# Nanobody swaps against a YbhB/YbcL family protein

The target is a YbhB/YbcL family Raf kinase inhibitor-like protein from Pseudomonadota.

Target sequence: MKTLLTTALAVSTFCSASAMAATFTLTSQDIAEGHKMHRSFEYAGFGCQGDNLSPQLSWQNVPEGTKSFAITAYDPDAPTGSGWWHWSVINLPASLASLPRGADMTKLGAREMRNDYGQHAFGGACPPKGHGMHRYQFIVWALPEEKLALDENSSAALVGFMLNSMTLGKATLTATYVR

Starting nanobody, numbered sequentially: EVQLLESGGGLVQPGGSLRLSCAASGFTINDYMMSWVRQAPGKGPEWVSGIMPGSAIAYYADSVQGRFTISRDNSKNTLYLQMNSLRAEDTAVYYCARHSTRGTLSANGQMRYDSRGQGTLVTVSS

Structure prediction before any mutation:
Amino acid sequence: MKTLLTTALAVSTFCSASAMAATFTLTSQDIAEGHKMHRSFEYAGFGCQGDNLSPQLSWQNVPEGTKSFAITAYDPDAPTGSGWWHWSVINLPASLASLPRGADMTKLGAREMRNDYGQHAFGGACPPKGHGMHRYQFIVWALPEEKLALDENSSAALVGFMLNSMTLGKATLTATYVR
Amino acid sequence: EVQLLESGGGLVQPGGSLRLSCAASGFTINDYMMSWVRQAPGKGPEWVSGIMPGSAIAYYADSVQGRFTISRDNSKNTLYLQMNSLRAEDTAVYYCARHSTRGTLSANGQMRYDSRGQGTLVTVSS
Repeated sequence: MKTLLTTALAVSTFCSASAMAATFTLTSQDIAEGHKMHRSFEYAGFGCQGDNLSPQLSWQNVPEGTKSFAITAYDPDAPTGSGWWHWSVINLPASLASLPRGADMTKLGAREMRNDYGQHAFGGACPPKGHGMHRYQFIVWALPEEKLALDENSSAALVGFMLNSMTLGKATLTATYVR
Repeated sequence: EVQLLESGGGLVQPGGSLRLSCAASGFTINDYMMSWVRQAPGKGPEWVSGIMPGSAIAYYADSVQGRFTISRDNSKNTLYLQMNSLRAEDTAVYYCARHSTRGTLSANGQMRYDSRGQGTLVTVSS
């Protein structure tokens, strides 16, 4: 009768919950990934009869070293050959983790750069009737500088170029709209 | 000094056509949202058509969709409105208007303009 000697090796399970990468994430109470926006966020003008409100936005898991945020809203489906920049905001304080619906950027110490409507504001969705569903890419950009030195009339494309070149990370939320 | 000068109005029969022009000076027309607005006798202003800056993207009021075409010639700094299949209800003074860069609507829900011309009269009558 051979006695089997079983050596029990105690295996310690490491809790790696703190080691899981926390992803810089953009969410909203007003818009959702892949879903059509409410008319509140449609443009007011040019036959568009929305309220022209910027949506509520919240973000989490901010990259280390962030000293400010920028926000952009971009429609890649606009029939311009180069999309449509609906919103470009810079110099948002690093203390912020959200924006309310229809946020007043001046009261937050931020700058609204010129959008492709030619306005220093949020410009809501206004896809041409019958063109089909458009995407609206909302992006929060974490930046290593408190303020960007941009000319007041810098194009939205130039702002986008600078954000891409210097960002510590970005988070995207893509909504849709059609008329 | 911003100036907008409309021309091309006149008397036309129902079903006829007219082309309105708006010569702009003191600014680059392609940098602004531009619109045609009309005002019929005894009525308030009505937005007719608009064109986006830097593009050919154009929008129309339902009442003119398919009959009117807005366009821009950047080399002449000029806005156009081609009006086809004209109807008696199209009778109005037509204004070329430049949109404000600040906000989109006035307090009464009307689009905000910072400049417009003196207008050109279009009369559609047999």

All structures and binding effects here come from computation, not measurement.

## Gly50 to Met, Tyr59 to Phe

What is the likely effect of these swaps in the nanobody's CDR2?

Result: A large predicted loss in binding. The template, meaning the best design so far, stays unchanged. Phe lacks the hydroxyl with which Tyr59 hydrogen-bonds to target Cys126's backbone, while Met may crowd target Phe46. The mutant has no reliable pose, and either swap could be responsible.

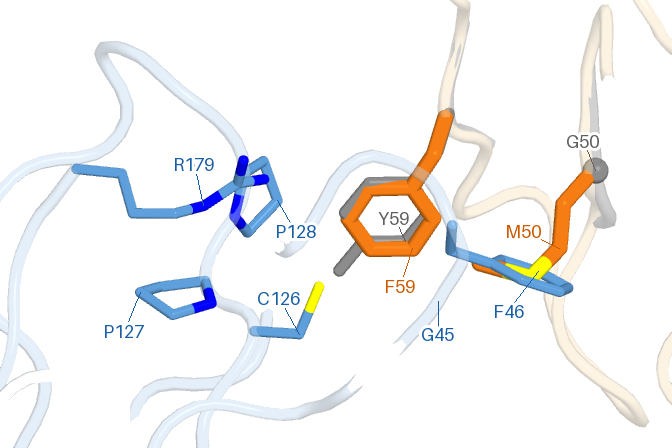
Gly50 to Met and Tyr59 to Phe overlaid on the template's pose, with old side chains gray, new ones orange, and target residues, including Phe46 and Cys126, blue. These views use one predicted model apiece and draw its polar contacts as dashes; the text counts only contacts that most of the models share.

## Tyr59 to Leu, Arg102 to Asn

Is this mutant worse at binding than the template?

Result: Yes, it is predicted to be worse. Leu cannot make Tyr59's hydrogen bond, and neutral Asn cannot make the salt bridge from CDR3's Arg102 to target Glu152. The new contacts are uncertain, and neither swap is isolated.

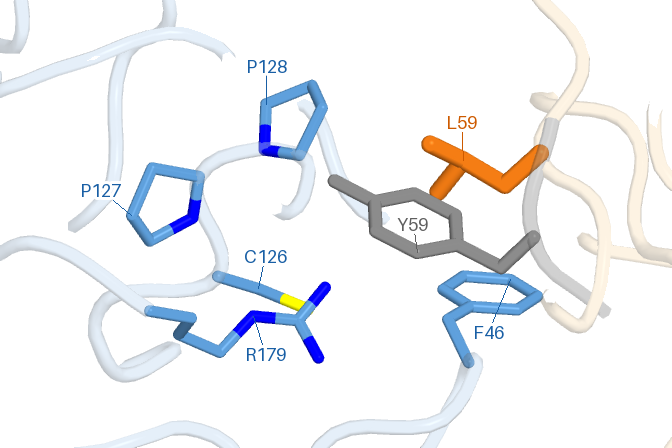
Tyr59 to Leu near target Phe46 and Cys126.

## Arg102 to Ser

Would this swap make the complex more or less stable?

Result: Much more stable, by prediction, and the mutant becomes the template. The salt bridge to target Glu152 gives way to a hydrogen bond from Ser102's backbone to target Gln119. Binder Met111 shifts its packing toward target Tyr43 and gains a backbone bond with target Ala44. The smaller residue may let CDR3 settle better.

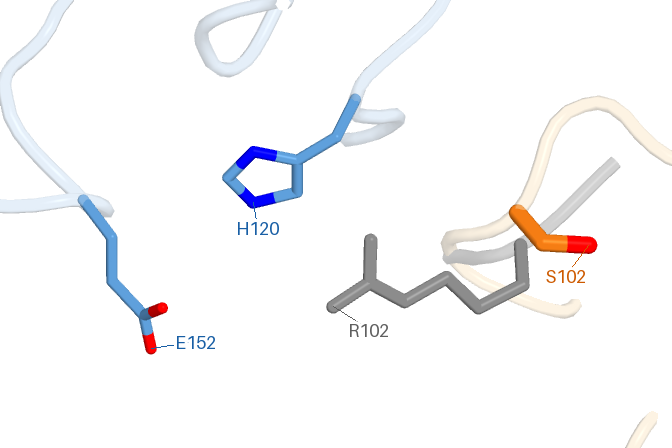
Arg102 to Ser near target His120 and Glu152.

## Ile57 to Thr, Thr101 to Ser

Does binding go down after these swaps?

Result: Yes, predicted binding falls sharply. In CDR2, Ile57 rests against target Pro79 and Thr80, which the smaller, polar Thr hardly reaches. Ser101 keeps the backbone bond with target His120, so lost packing is the visible change, though Ser might also loosen CDR3.

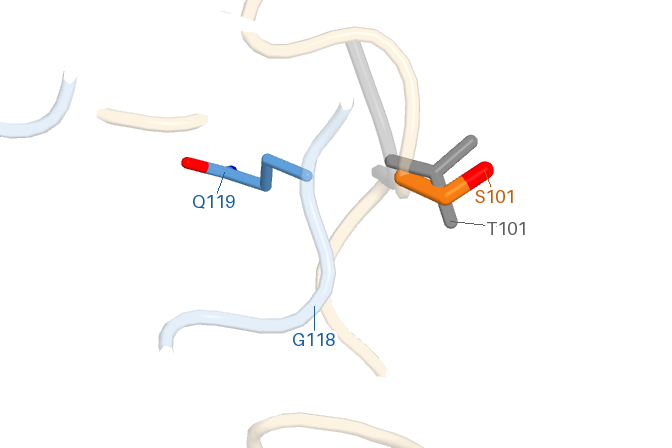
Thr101 to Ser beside target Gly118 and Gln119.

## Met33 to Val, Met111 to Leu

What is replacing both methionines likely to do?

Result: Predicted binding weakens greatly. CDR1's Met33 contacts target Tyr43, Phe46, Tyr117 and Gln119, while Met111 meets target Tyr43, Ala44 and Asn52. Shorter, branched side chains may fit these surfaces less well than flexible Met, but no dependable pose confirms this.

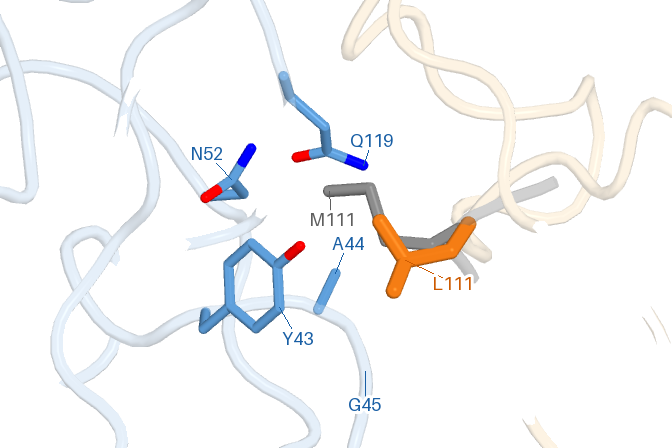
Met111 to Leu near target Tyr43, Ala44 and Asn52.

## Met52 to Asp

Does this CDR2 mutant bind less well than the template?

Result: Yes, far less well in the prediction. Met52 nestles among target Phe46, Trp84 and Tyr117. The mutant cannot be placed with confidence, but burying a short, charged side chain among aromatic rings is probably costly.

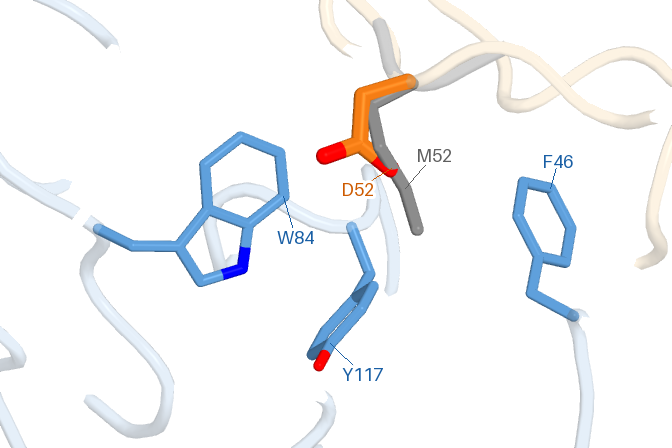
Met52 to Asp overlaid on the template's pose, with target Phe46, Trp84 and Tyr117.

## Tyr59 to Val

With Val here, is the complex more or less stable?

Result: Much less stable, as modelled. Val still touches target Phe46 but loses Tyr's packing and hydrogen bond with target Cys126. Binder Ser100 and Met111 also lose backbone bonds to the target. Hydrophobic contact alone seems insufficient at position 59.

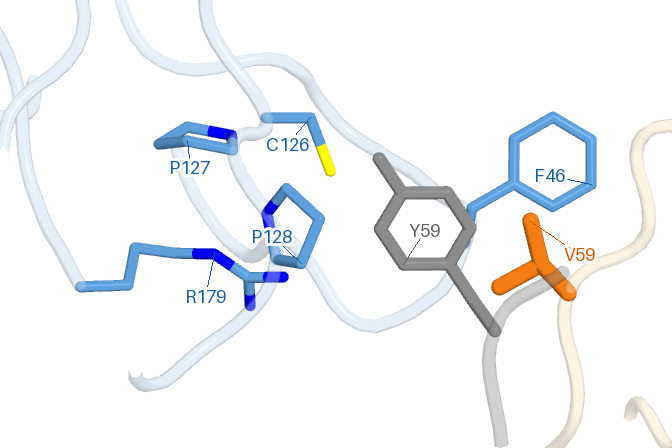
Tyr59 to Val near target Phe46 and Cys126.

## Ile57 to Leu, Gly109 to Asp

Does this pair lower binding?

Result: Yes, computed binding drops. Leu57 keeps Ile's contacts with target Pro79 and Thr80 and adds target Trp84. In CDR3, Gly109 grazes target Ala44, whereas Asp finds no steady partner. Binder Met33 and Met111 lose target Tyr43, and binder Leu105 loses target Ala44, so rearrangement may outweigh the added packing.

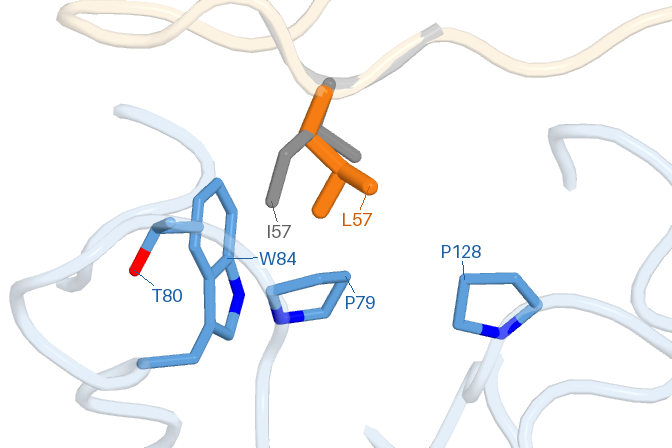
Ile57 to Leu near target Pro79, Thr80 and Trp84.

## Ser35 to Phe, Pro53 to Arg

What effect should these swaps have?

Result: A large loss in predicted binding, with no trustworthy pose. CDR1's Ser35 lies at the edge of target Phe46, where a ring may not fit. CDR2's Pro53 leans on target Tyr117, and Arg replaces its compact rigidity with length and charge. Either could hurt.

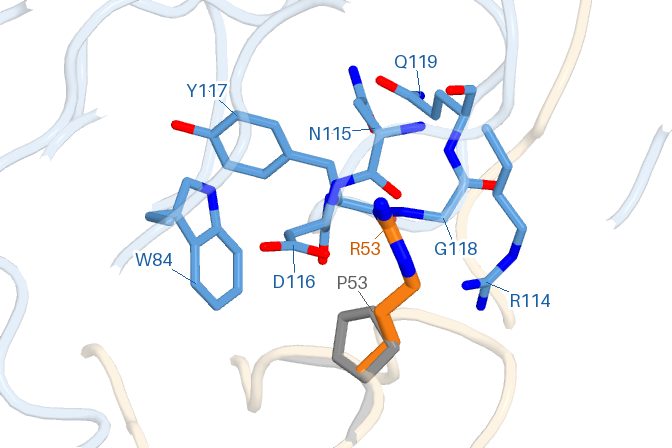
Pro53 to Arg overlaid on the template's pose, near target Arg114 and Tyr117.

## Ser102 to Leu, Gln110 to Val

Is this CDR3 mutant a weaker binder than the template?

Result: Yes, it is predicted to be far weaker. Ser102 bonds through its backbone to target Gln119, and Gln110 skims target Ala44, Gly45 and Cys48. Both become hydrophobic, but with the new pose unresolved, contacts do not explain the loss.

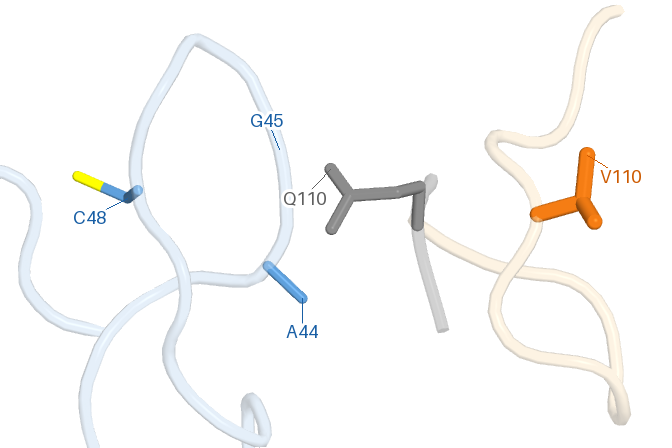
Gln110 to Val near target Ala44, Gly45 and Cys48.

## Ser55 to Arg, Met111 to Gly

Would these swaps stabilize or destabilize the complex?

Result: They are expected to destabilize it greatly. Gly removes the side chain that meets target Tyr43, Ala44 and Asn52. Arg adds bulk and charge where CDR2's Ser55 brushes target Trp84. Both are plausible costs, though the mutant's placement is uncertain.

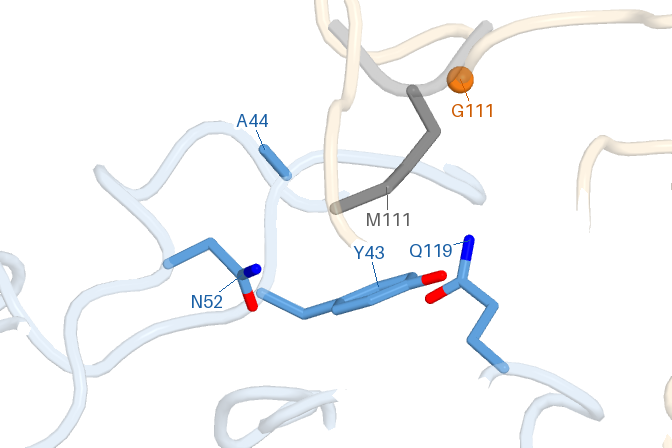
Met111 to Gly near target Tyr43, Ala44 and Asn52.

## Gly50 to Tyr

After this swap, does binding fall?

Result: Yes, predicted binding falls steeply, and no clear pose emerges. Gly50 only just reaches target Phe46. Together with the earlier Met mutant, this suggests there is little room for a large side chain.

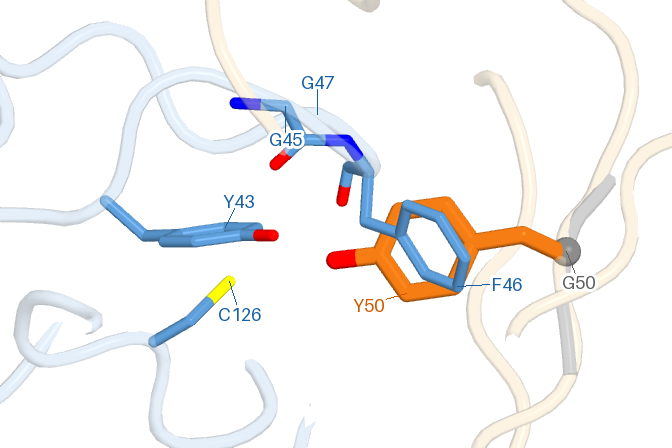
Gly50 to Tyr overlaid on the template's pose, near target Phe46 and Gly47.

## Ser55 to Val, Thr104 to Lys

What is the likely effect of this pair?

Result: A large predicted gain in binding, and both swaps enter the template. Where Ser hardly meets target Trp84, Val packs against it and target Thr80, though binder Ile57 loses the latter. Neither Thr nor Lys at CDR3's position 104 makes steady target contact. Val's hydrophobic packing is a plausible explanation, but no mutant separates the swaps.

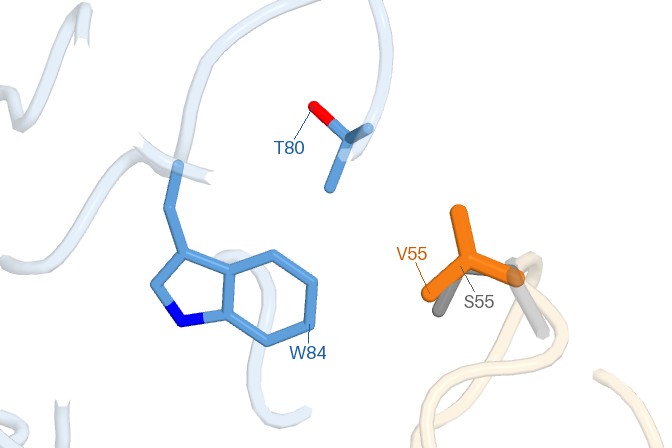
Ser55 to Val near target Thr80 and Trp84.

## Ile57 to Val, Tyr59 to Asn

Is this mutant worse at binding than the template?

Result: No, it is predicted to be better and becomes the template. Position 57 trades target Pro79 for target Phe46. Asn59 gives up target Cys126 but still packs against target Phe46 and now hydrogen-bonds to its backbone. Phe, Leu and Val side chains offer no such bond, which may help explain a gain despite some packing lost elsewhere. Val57 could also contribute.

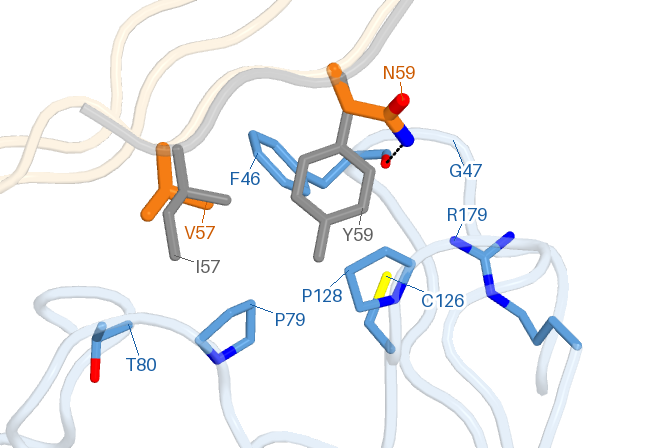
Ile57 to Val and Tyr59 to Asn near target Phe46, Pro79 and Cys126.

## Pro53 to Gln, Met111 to Phe

Would the complex be more or less stable with these swaps?

Result: Far less stable, as computed. Gln53 contacts target Gly118 instead of target Tyr117. Phe111 packs broadly but lacks Met111's backbone bond with target Ala44, and binder Ser100 loses its bond to target Gln119. The added bulk apparently does not repay these losses.

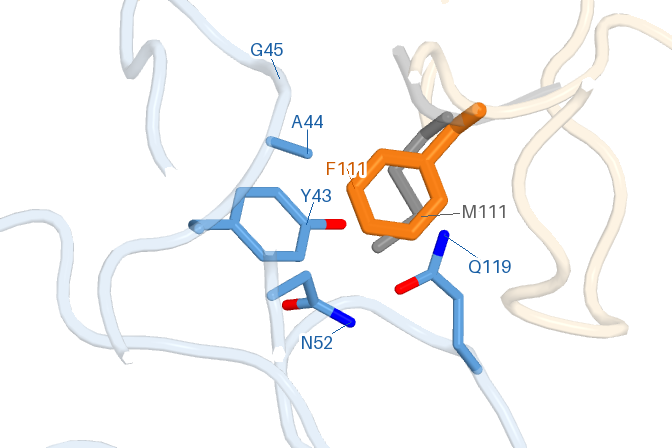
Met111 to Phe near target Tyr43, Ala44 and Asn52.

## Gln110 to Phe

Does binding go down with Phe here?

Result: No, predicted binding stays about level, and the template is kept. Gln110's hydrogen bond to target Gly45's backbone is exchanged for packing against target Ala44 and Gln49, seemingly an even trade.

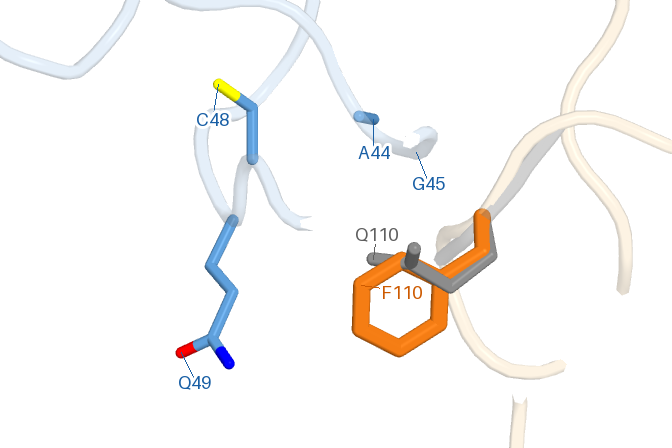
Gln110 to Phe near target Ala44, Gly45 and Gln49.

## The final design and the target's preferences

The best design carries Ser55 to Val, Ile57 to Val, Tyr59 to Asn, Arg102 to Ser and Thr104 to Lys. Its interface is confidently modelled, and its predicted binding far exceeds the start's.

Final sequence: EVQLLESGGGLVQPGGSLRLSCAASGFTINDYMMSWVRQAPGKGPEWVSGIMPGVAVANYADSVQGRFTISRDNSKNTLYLQMNSLRAEDTAVYYCARHSTSGKLSANGQMRYDSRGQGTLVTVSS

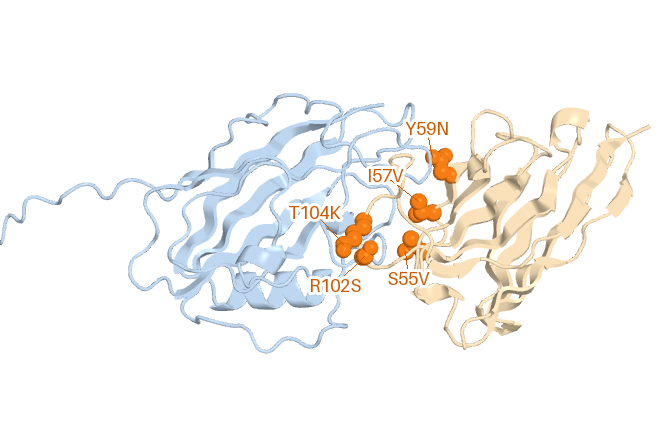
The final complex, with the target pale blue, the binder pale orange and side chains changed from the start as orange spheres.

The predictions favor hydrophobic cover for the target's aromatic Tyr43, Phe46, Trp84 and Tyr117, supplied by binder Met33, Trp47, Met52, Pro53, Val55, Val57 and Met111. At binder position 59 they favor a side chain that both packs and hydrogen-bonds to the target's backbone, and at 102 small Ser over Arg. Position 110 accepts Gln or Phe. Backbone bonds from binder Asp31, Ser100, Thr101 and Met111, plus a salt bridge from binder Asp62 to target Lys129, support this packing.

In the binder, the predictions disfavor bulk at 50, Asp at 52 and purely hydrophobic residues at 59. Replacing Met33, Pro53 or Met111 also looks risky, although that evidence comes only from paired swaps.